Side-chain swaps in an antibody Fv modelled against an SmtB homolog

The target was a transcriptional repressor SmtB homolog from Nocardia: MGEPQSTKGSPVQRGQLALRGVDIRAWARRFDLLSDPGRLEILLCLHRCPGITVGELAAATGRTENSISQALRVLRHENFITSTRMGRAVANHLDDPIIHEVLHNIGATHD

The starting heavy and light chains, each numbered sequentially, were: VH: QVQLVQSGAEVKKPGASVKVSCKASGYISSYSAVSWVRQAPGQGLEWMGWILPYNGNTNYAQKLQGRVTMTTDTSTSTAYMELRSLRSDDTAVYYCARGPDYIPFTMDLWGRGTLVTVSS VL: DIQMTQSPSSVSASVGDRVTITCRASQGIDRALAWYQQKPGKAPKLLIYAASRLQSGVPSRFSGSGSGTDFTLTISSLQPEDFATYYCQQNADASLTFGGGTKVEIK

Here is the predicted structure of the unmutated complex.
């Protein structure tokens, strides 16, 4: 028997192809970041209100500004948000289109 | 497809004012800033300012402070830029531009531009 | 204001060439940078946002990289439709600024 084509190979070969088609580490990282309720609340707020500030996020979530700032630092380090300085305030906005789509799947809506 | 439709070309004398309009042909979030960008002949892009339709807040380029006013009329989906005390070096194409609501201050949607010529 | 310095001001290249354009910010801007393409008589077109994210509908031969102060736009294999002027633009501060532009011309 000749060796099967890569798309019609054995279960092991087809499993290996499936693993090559997905950036497993990147997705595991996204799920890890999304699993924190505080970070998820922030992302939902950013999705609905682009440019929302730390003070506004604290008010909306009921969390402290320090907690919000720390969570934003993590999200920024992981390239999920971009920030714009507006005088003394900092406007934050979600810039990852994959996370944007995930938020839609859990029921988030635009304004 | 949403489009930004700008008012037509204008010829002005030094000292006059010009008001350029920019009308959206469809829905655009009020959280998406309207930026105004101009380009003198043979020159690069120069940001003039933006306005947030949501609350009317503006931010103007320092060199234009005092000469420019940006406004919106949400009932007609129209933004306006007025430039006063015109000088010959204000001759340029004036663009309005907007971004998606979740990526503010980047501009993926542009008008065709409005040529303003200031000559004696 | 944050100054954006582009280099080179122009480049002559042939179809199929790899073209690299750089942009330097006068202070750290993290990833808050966009790249635009402009053809004569036309409005600019967004190519890249957040330093490296490709705008929908933009060919994959365009890529952006960099963080902090130094940024690069790369066209991996120049096509006839890519002869244009390219601008970077920062949004790390709400007082937006553009680079001076880089004109890509046919050799």
């Amino acid at each position: 028997m000749g060796e099967p084509q890569s798309t019609k190979g054995s279960p092991v070969q087809r499993g290996q192809l499936a693993l090559r088609g997905v950036d497993i580490r990147a997705w595991a990282r996204r799920f890890d970041l999304l699993s924190d309720p505080g970070r998820l609340e922030i992302l939902l707020c950013l999705h609905r209100c682009p440019g929302i500030t730390v003070g506004e996020l604290a008010a909306a979530t009921g969390r402290t500004e320090n907690s919000i700032s720390q969570a934003l630092r993590v999200l920024r380090h992981e390239n999920f948000i971009t920030s714009t300085r507006m005088g003394r305030a900092v406007a934050n906005h979600l810039d990852d289109p994959i996370i944007h789509e995930v938020l839609h799947n859990i029921g988030a809506t635009h304004d | 497809q949403v489009q930004l439709v700008q008012s037509g070309a204008e010829v002005k004398k030094p000292g006059a004012s010009v008001k350029v309009s920019c009308k959206a042909s469809g829905y655009i979030s009020s959280y998406s800033a309207v930026s105004w960008v101009r380009q003198a002949p043979g020159q690069g892009l120069e940001w003039m300012g933006w306005i947030l339709p949501y609350n009317g807040n503006t931010n103007y380029a320092q060199k234009l402070q005092g000469r420019v006013t940006m406004t919106t009329d949400t009932s007609t989906s129209t933004a306006y830029m007025e430039l006063r005390s015109l000088r010959s070096d204000d001759t340029a194409v004036y663009y309005c531009a907007r971004g998606p609501d979740y990526i503010p201050f980047t501009m993926d949607l542009w008008g065709r531009g409005t040529l303003v010529t200031v000559s004696s | 204001d944050i100054q954006m310095t582009q280099s080179p001001s122009s480049v002559s290249a042939s179809v199929g060439d790899r073209v690299t354009i750089t942009c330097r910010a006068s202070q750290g801007i993290d990833r808050a940078l966009a790249w635009y393409q402009q053809k004569p008589g036309k409005a600019p077109k967004l190519l890249i946002y957040a330093a490296s994210r490709l705008q929908s509908g933009v060919p994959s031969r365009f890529s952006g990289s960099g963080s902090g102060t130094d940024f690069t736009l790369t066209i991996s294999s120049l096509q006839p439709e890519d002869f244009a002027t390219y601008y970077c633009q920062q949004n790390a501060d709400a007082s937006l600024t553009f680079g001076g532009g880089t004109k890509v011309e046919i050799k």

All structures and binding changes were computed by a model that predicts and rates each mutant's interface; none was measured.

1. Swapping A to G at light position 92, in CDR-L3, gave a mutant that scored above the starting design and became the parent sequence. Glycine kept alanine's backbone hydrogen bond with target R85, while light D93 stopped packing on that arginine. These contacts did not explain the gain, though a smaller, more flexible residue may have suited the close approach of the two backbones.

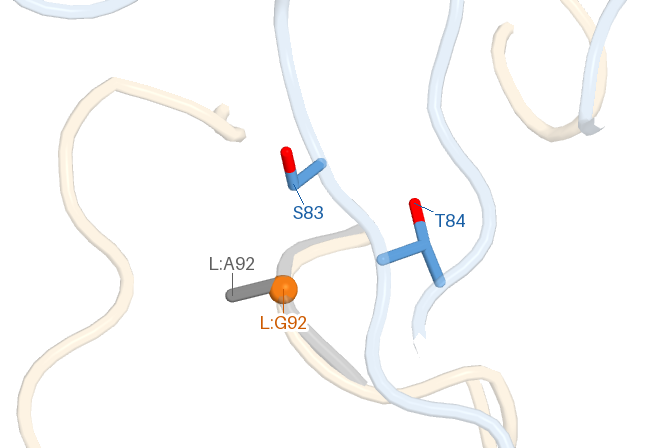
Light A to G at position 92 near target S83 and T84, with the old side chain gray, the new one orange and target residues blue. Each close-up shows one of several predicted models, with close polar atoms joined by dashes; the text counts only contacts that most of the models share.

2. With D to G at heavy position 101, in CDR-H3, the mutant scored about level with the parent sequence, which was retained. Aspartate had rested against target H110, whereas glycine only grazed target P50. Heavy Y31 and P104 also lost their packing on target C49 and P50, respectively, apparently at little cost.

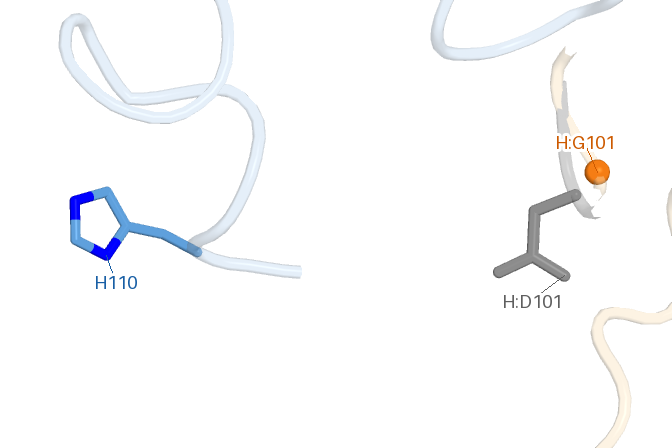
Heavy D to G at position 101, with target H110.

3. D to N at heavy position 101 likewise scored about even with the parent sequence and was not adopted. Asparagine preserved the packing on target H110 and added a hydrogen bond to it. Neither the acidic charge nor that extra bond seemed to matter much.

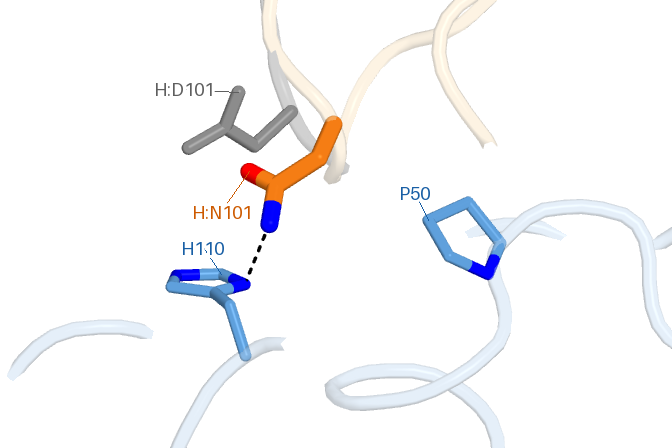
Heavy D to N at position 101, with target P50 and H110.

4. The next mutant combined D to F at heavy position 101, P to T at heavy position 104 and N to H at light position 91, in CDR-L3. It scored above the parent sequence and replaced it. Phenylalanine extended the packing from target H110 to P50 and H100, all ringed residues that suit an aromatic partner. Threonine gave up proline's contact with target P50 but hydrogen-bonded to target H93. Histidine kept the backbone bond to target T84 and added one through its side chain. Any of the three could have contributed.

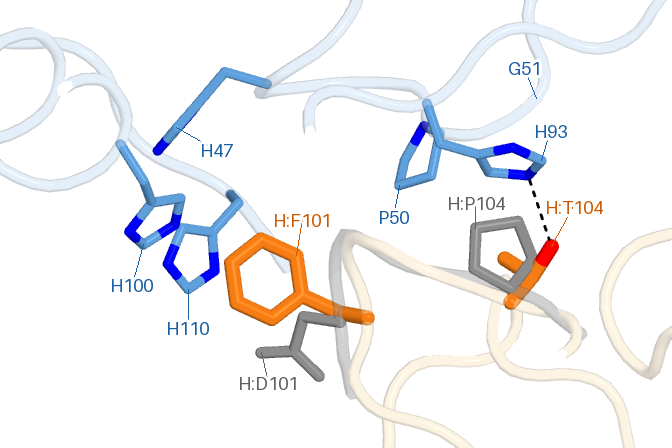
Heavy D to F at position 101 and P to T at position 104, with target P50, H93, H100 and H110.

5. S to A at heavy position 29 and R to K at light position 31, both in CDR1 loops, together scored far below the parent sequence and were discarded. Light R31 had hydrogen-bonded to the target's N79 side chain and N79 and I81 backbone, and formed a salt bridge with target D95. Lysine merely packed on N79, suggesting that positive charge could not substitute for arginine's branched set of donors. However, heavy position 29 also lost a faint contact with target D111, and heavy Y27 its bond to that residue's backbone.

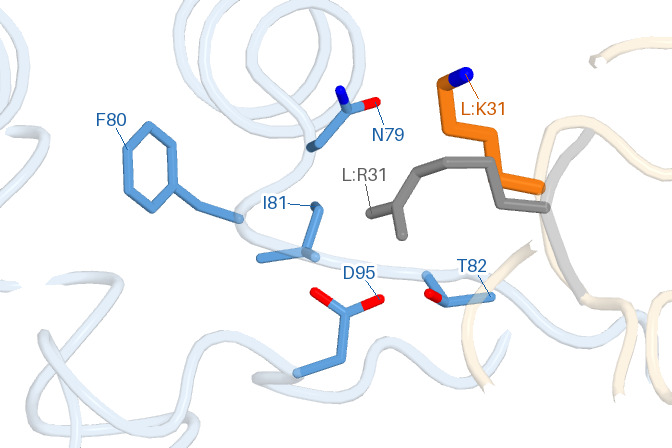
Light R to K at position 31, with target N79, I81 and D95.

6. On its own, H to G at light position 91 scored below the parent sequence, so histidine stayed. The backbone hydrogen bond to target T84 survived, but the side-chain bond disappeared. This suggested that the histidine side chain itself supported the predicted binding.

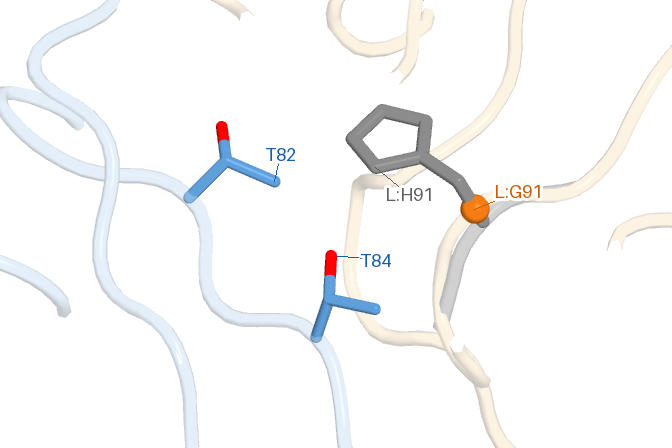
Light H to G at position 91, with target T82 and T84.

7. A mutant carrying Y to Q at heavy position 102, I to R at heavy position 103 and A to R at light position 50, in CDR-L2, scored far below the parent sequence and was dropped. Glutamine traded tyrosine's packing on target H100 for contact with target P50 and a bond to the target H47 backbone. Heavy R103 lay against target D95, as isoleucine had, without a salt bridge. Light R50 left D95 and bonded to target R76, N79, I81 and T82. Meanwhile heavy Y27, heavy T104 and light R31 each lost a hydrogen bond, so the new contacts may have disturbed a better arrangement.

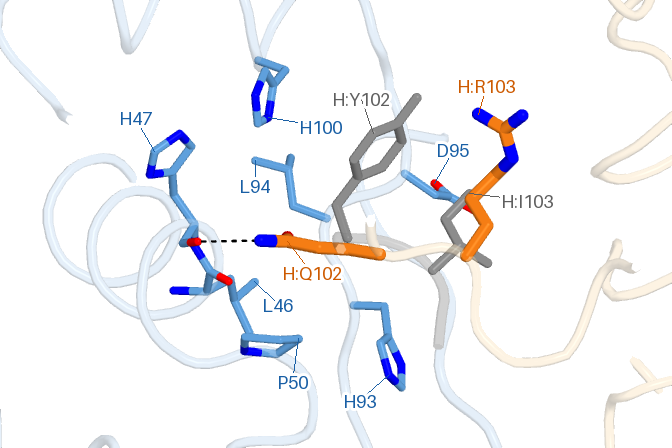
Heavy Y to Q at position 102 and I to R at position 103, with target H47, P50, D95 and H100.

8. Three light swaps, A to L at position 32, R to K at position 53 and G to Q at position 92, scored far below the parent sequence and were rejected. The model could not place this mutant reliably. In the parent, light A32 had skimmed target T82 and S83, light G92 had bonded to target R85, and light R53 had formed salt bridges with target D95 and D96. Crowding and the loss of arginine's geometry were both plausible causes.

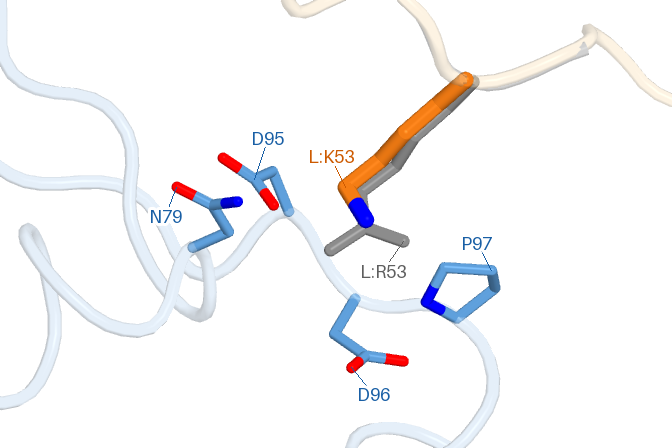
Light R to K at position 53, laid onto the parent's pose, with target N79, D95, D96 and P97.

9. F to P at heavy position 101, T to P at heavy position 104 and H to G at light position 91 scored far below the parent sequence, which stood. Heavy P101 only brushed target P50 and H110, and side-chain bonds to target H93 and T84 vanished. Since the glycine swap alone had been less damaging, the prolines probably added to the loss, perhaps by constraining CDR-H3.

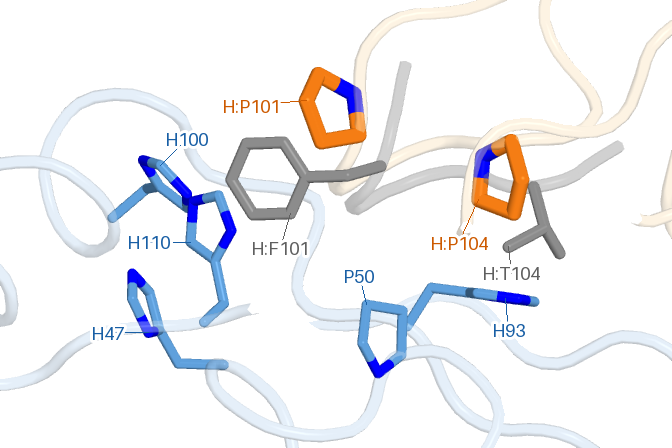
Heavy F to P at position 101 and T to P at position 104, with target P50, H93, H100 and H110.

10. Pairing W to M at heavy position 50, in CDR-H2, with D to N at light position 93 scored far below the parent sequence; neither swap was kept. Tryptophan had packed on target M86, while methionine found no stable contact. Asparagine lay closer against target R85 than aspartate had, but lacked a complementary charge. Loss of the broad aromatic surface was a likely cause, though it was not isolated.

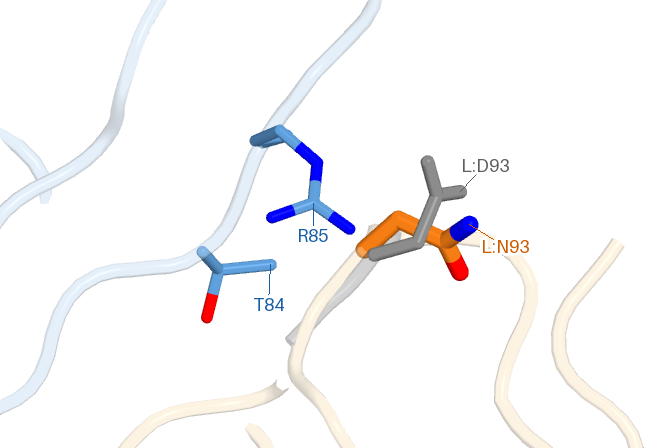
Light D to N at position 93, with target T84 and R85.

11. The mutant with F to S at heavy position 101, T to P at heavy position 104 and H to N at light position 91 scored below the parent sequence and was set aside. Serine hydrogen-bonded to target H110 in place of phenylalanine's wider packing. Proline regained contact with target P50 but could not bond to target H93, and asparagine held target T84 through its backbone only. The result resembled a reversal of mutant 4.

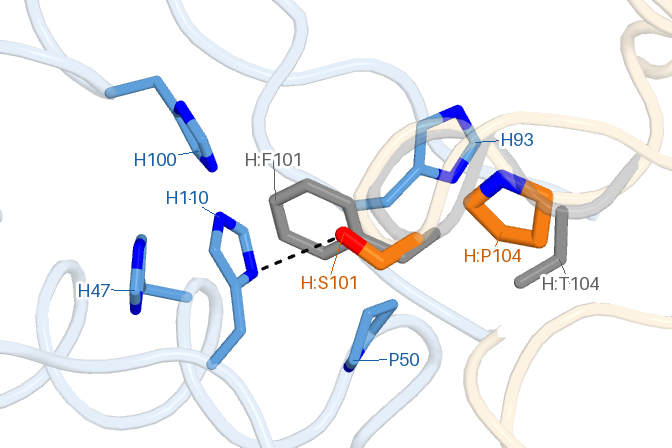
Heavy F to S at position 101 and T to P at position 104, with target P50, H93, H100 and H110.

12. A single swap, G to Y at light position 92, scored far below the parent sequence, and glycine remained. No dependable complex was predicted. Glycine had paired its backbone with that of target R85, and a large ring probably could not fit so near the target strand.

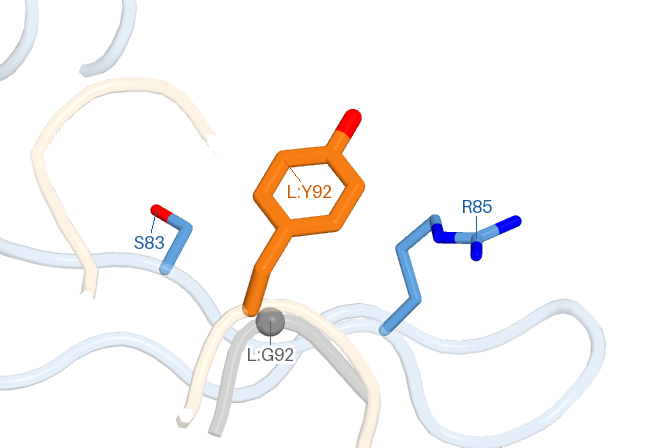
Light G to Y at position 92, with target S83 and R85.

13. W to Y at heavy position 50, F to N at heavy position 105 and G to D at light position 92 scored far below the parent sequence and went no further. The binding mode was too uncertain to interpret. Heavy W50 and F105 had both packed on target M86, with F105 also covering target T84 and H93. The swaps shrank this nonpolar surface and put a side chain beside the backbone bond to target R85; either might have been responsible.

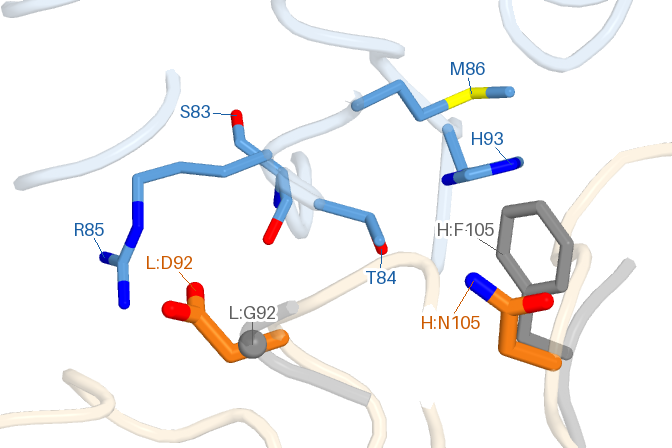
Heavy F to N at position 105 and light G to D at position 92, laid onto the parent's pose, with target T84, R85, M86 and H93.

14. Y to R at heavy position 31, T to A at heavy position 104 and Y to Q at light framework position 49 scored below the parent sequence and were not retained. Where the tyrosines had made only glancing contacts, arginine packed on target P50 and formed a salt bridge with target D111, and glutamine bonded to target D95. But alanine lost the bond to target H93, and light R31 lost its links to D95 and the target N79 and I81 backbone. The losses apparently outweighed the gains.

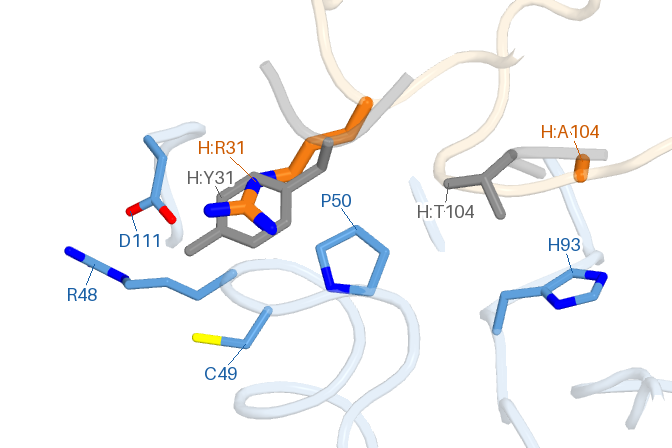
Heavy Y to R at position 31 and T to A at position 104, with target P50, H93 and D111.

15. Combining F to D at heavy position 105 with R to Y at light position 53 scored far below the parent sequence, which was left unchanged. The model found no trustworthy placement. Aspartate put a charge where phenylalanine had covered target T84, M86 and H93, and tyrosine could not reproduce arginine's salt bridges with target D95 and D96. The two effects could not be separated.

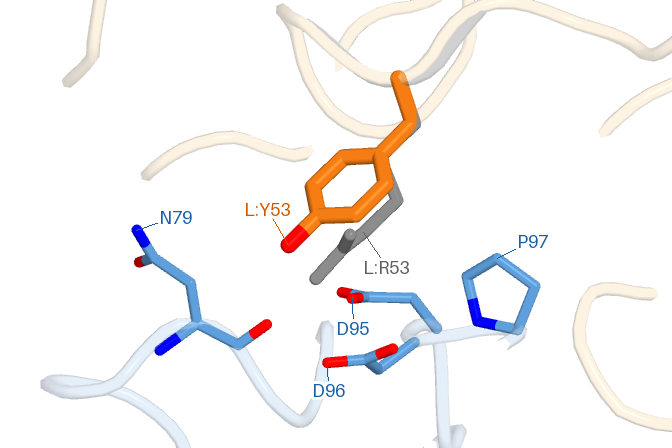
Light R to Y at position 53, laid onto the parent's pose, with target N79, D95, D96 and P97.

16. With I to S at heavy position 103 and A to T at light position 32, the mutant scored above the parent sequence and succeeded it. Threonine packed on target T82, which alanine had scarcely reached. Serine gave up isoleucine's contact with target D95 and just touched target H93. Heavy Y27 lost its bond to target D111, and heavy F105 its packing on target M86. A snugger fit at T82, or removing a hydrophobic group from beside an acid, could have explained the gain.

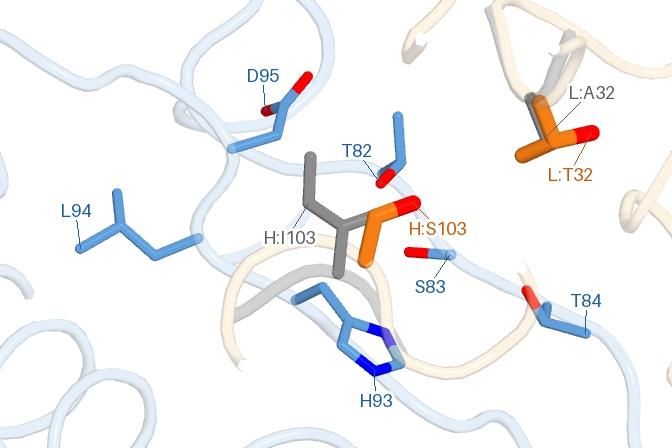
Light A to T at position 32 and heavy I to S at position 103, with target T82, H93 and D95.

Mutant 16 was the best design overall, scoring far above the start with a confidently predicted interface. It carried heavy F101, S103 and T104 and light T32, H91 and G92.

Its sequence was: VH: QVQLVQSGAEVKKPGASVKVSCKASGYISSYSAVSWVRQAPGQGLEWMGWILPYNGNTNYAQKLQGRVTMTTDTSTSTAYMELRSLRSDDTAVYYCARGPFYSTFTMDLWGRGTLVTVSS VL: DIQMTQSPSSVSASVGDRVTITCRASQGIDRTLAWYQQKPGKAPKLLIYAASRLQSGVPSRFSGSGSGTDFTLTISSLQPEDFATYYCQQHGDASLTFGGGTKVEIK

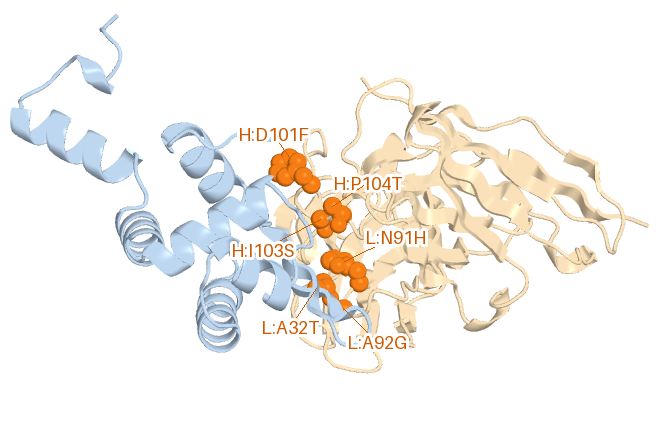
The final complex, with the target pale blue, the binder pale orange and side chains differing from the start as orange spheres.

The predictions favored a binder that paired the CDR-L3 backbone, at light positions 91, 92 and 94, with target T84 and R85. Single swaps supported glycine at light 92 and histidine over glycine at light 91. The remaining preferences rested on combined swaps and modelled contacts, and were less certain. They were arginines at light 31 and 53 for target N79, D95 and D96; tryptophan at heavy 50 for target M86; and phenylalanines at heavy 101, for target H100 and H110, and heavy 105, for target T84 and H93. Threonines suited heavy 104, bonding to target H93, and light 32, packing on target T82, alongside a small serine at heavy 103.

The predictions argued against bulk at light 92 and, more tentatively, against replacing either arginine, even with lysine, removing the aromatic side chains, or adding polar contacts at the expense of the light R31 network.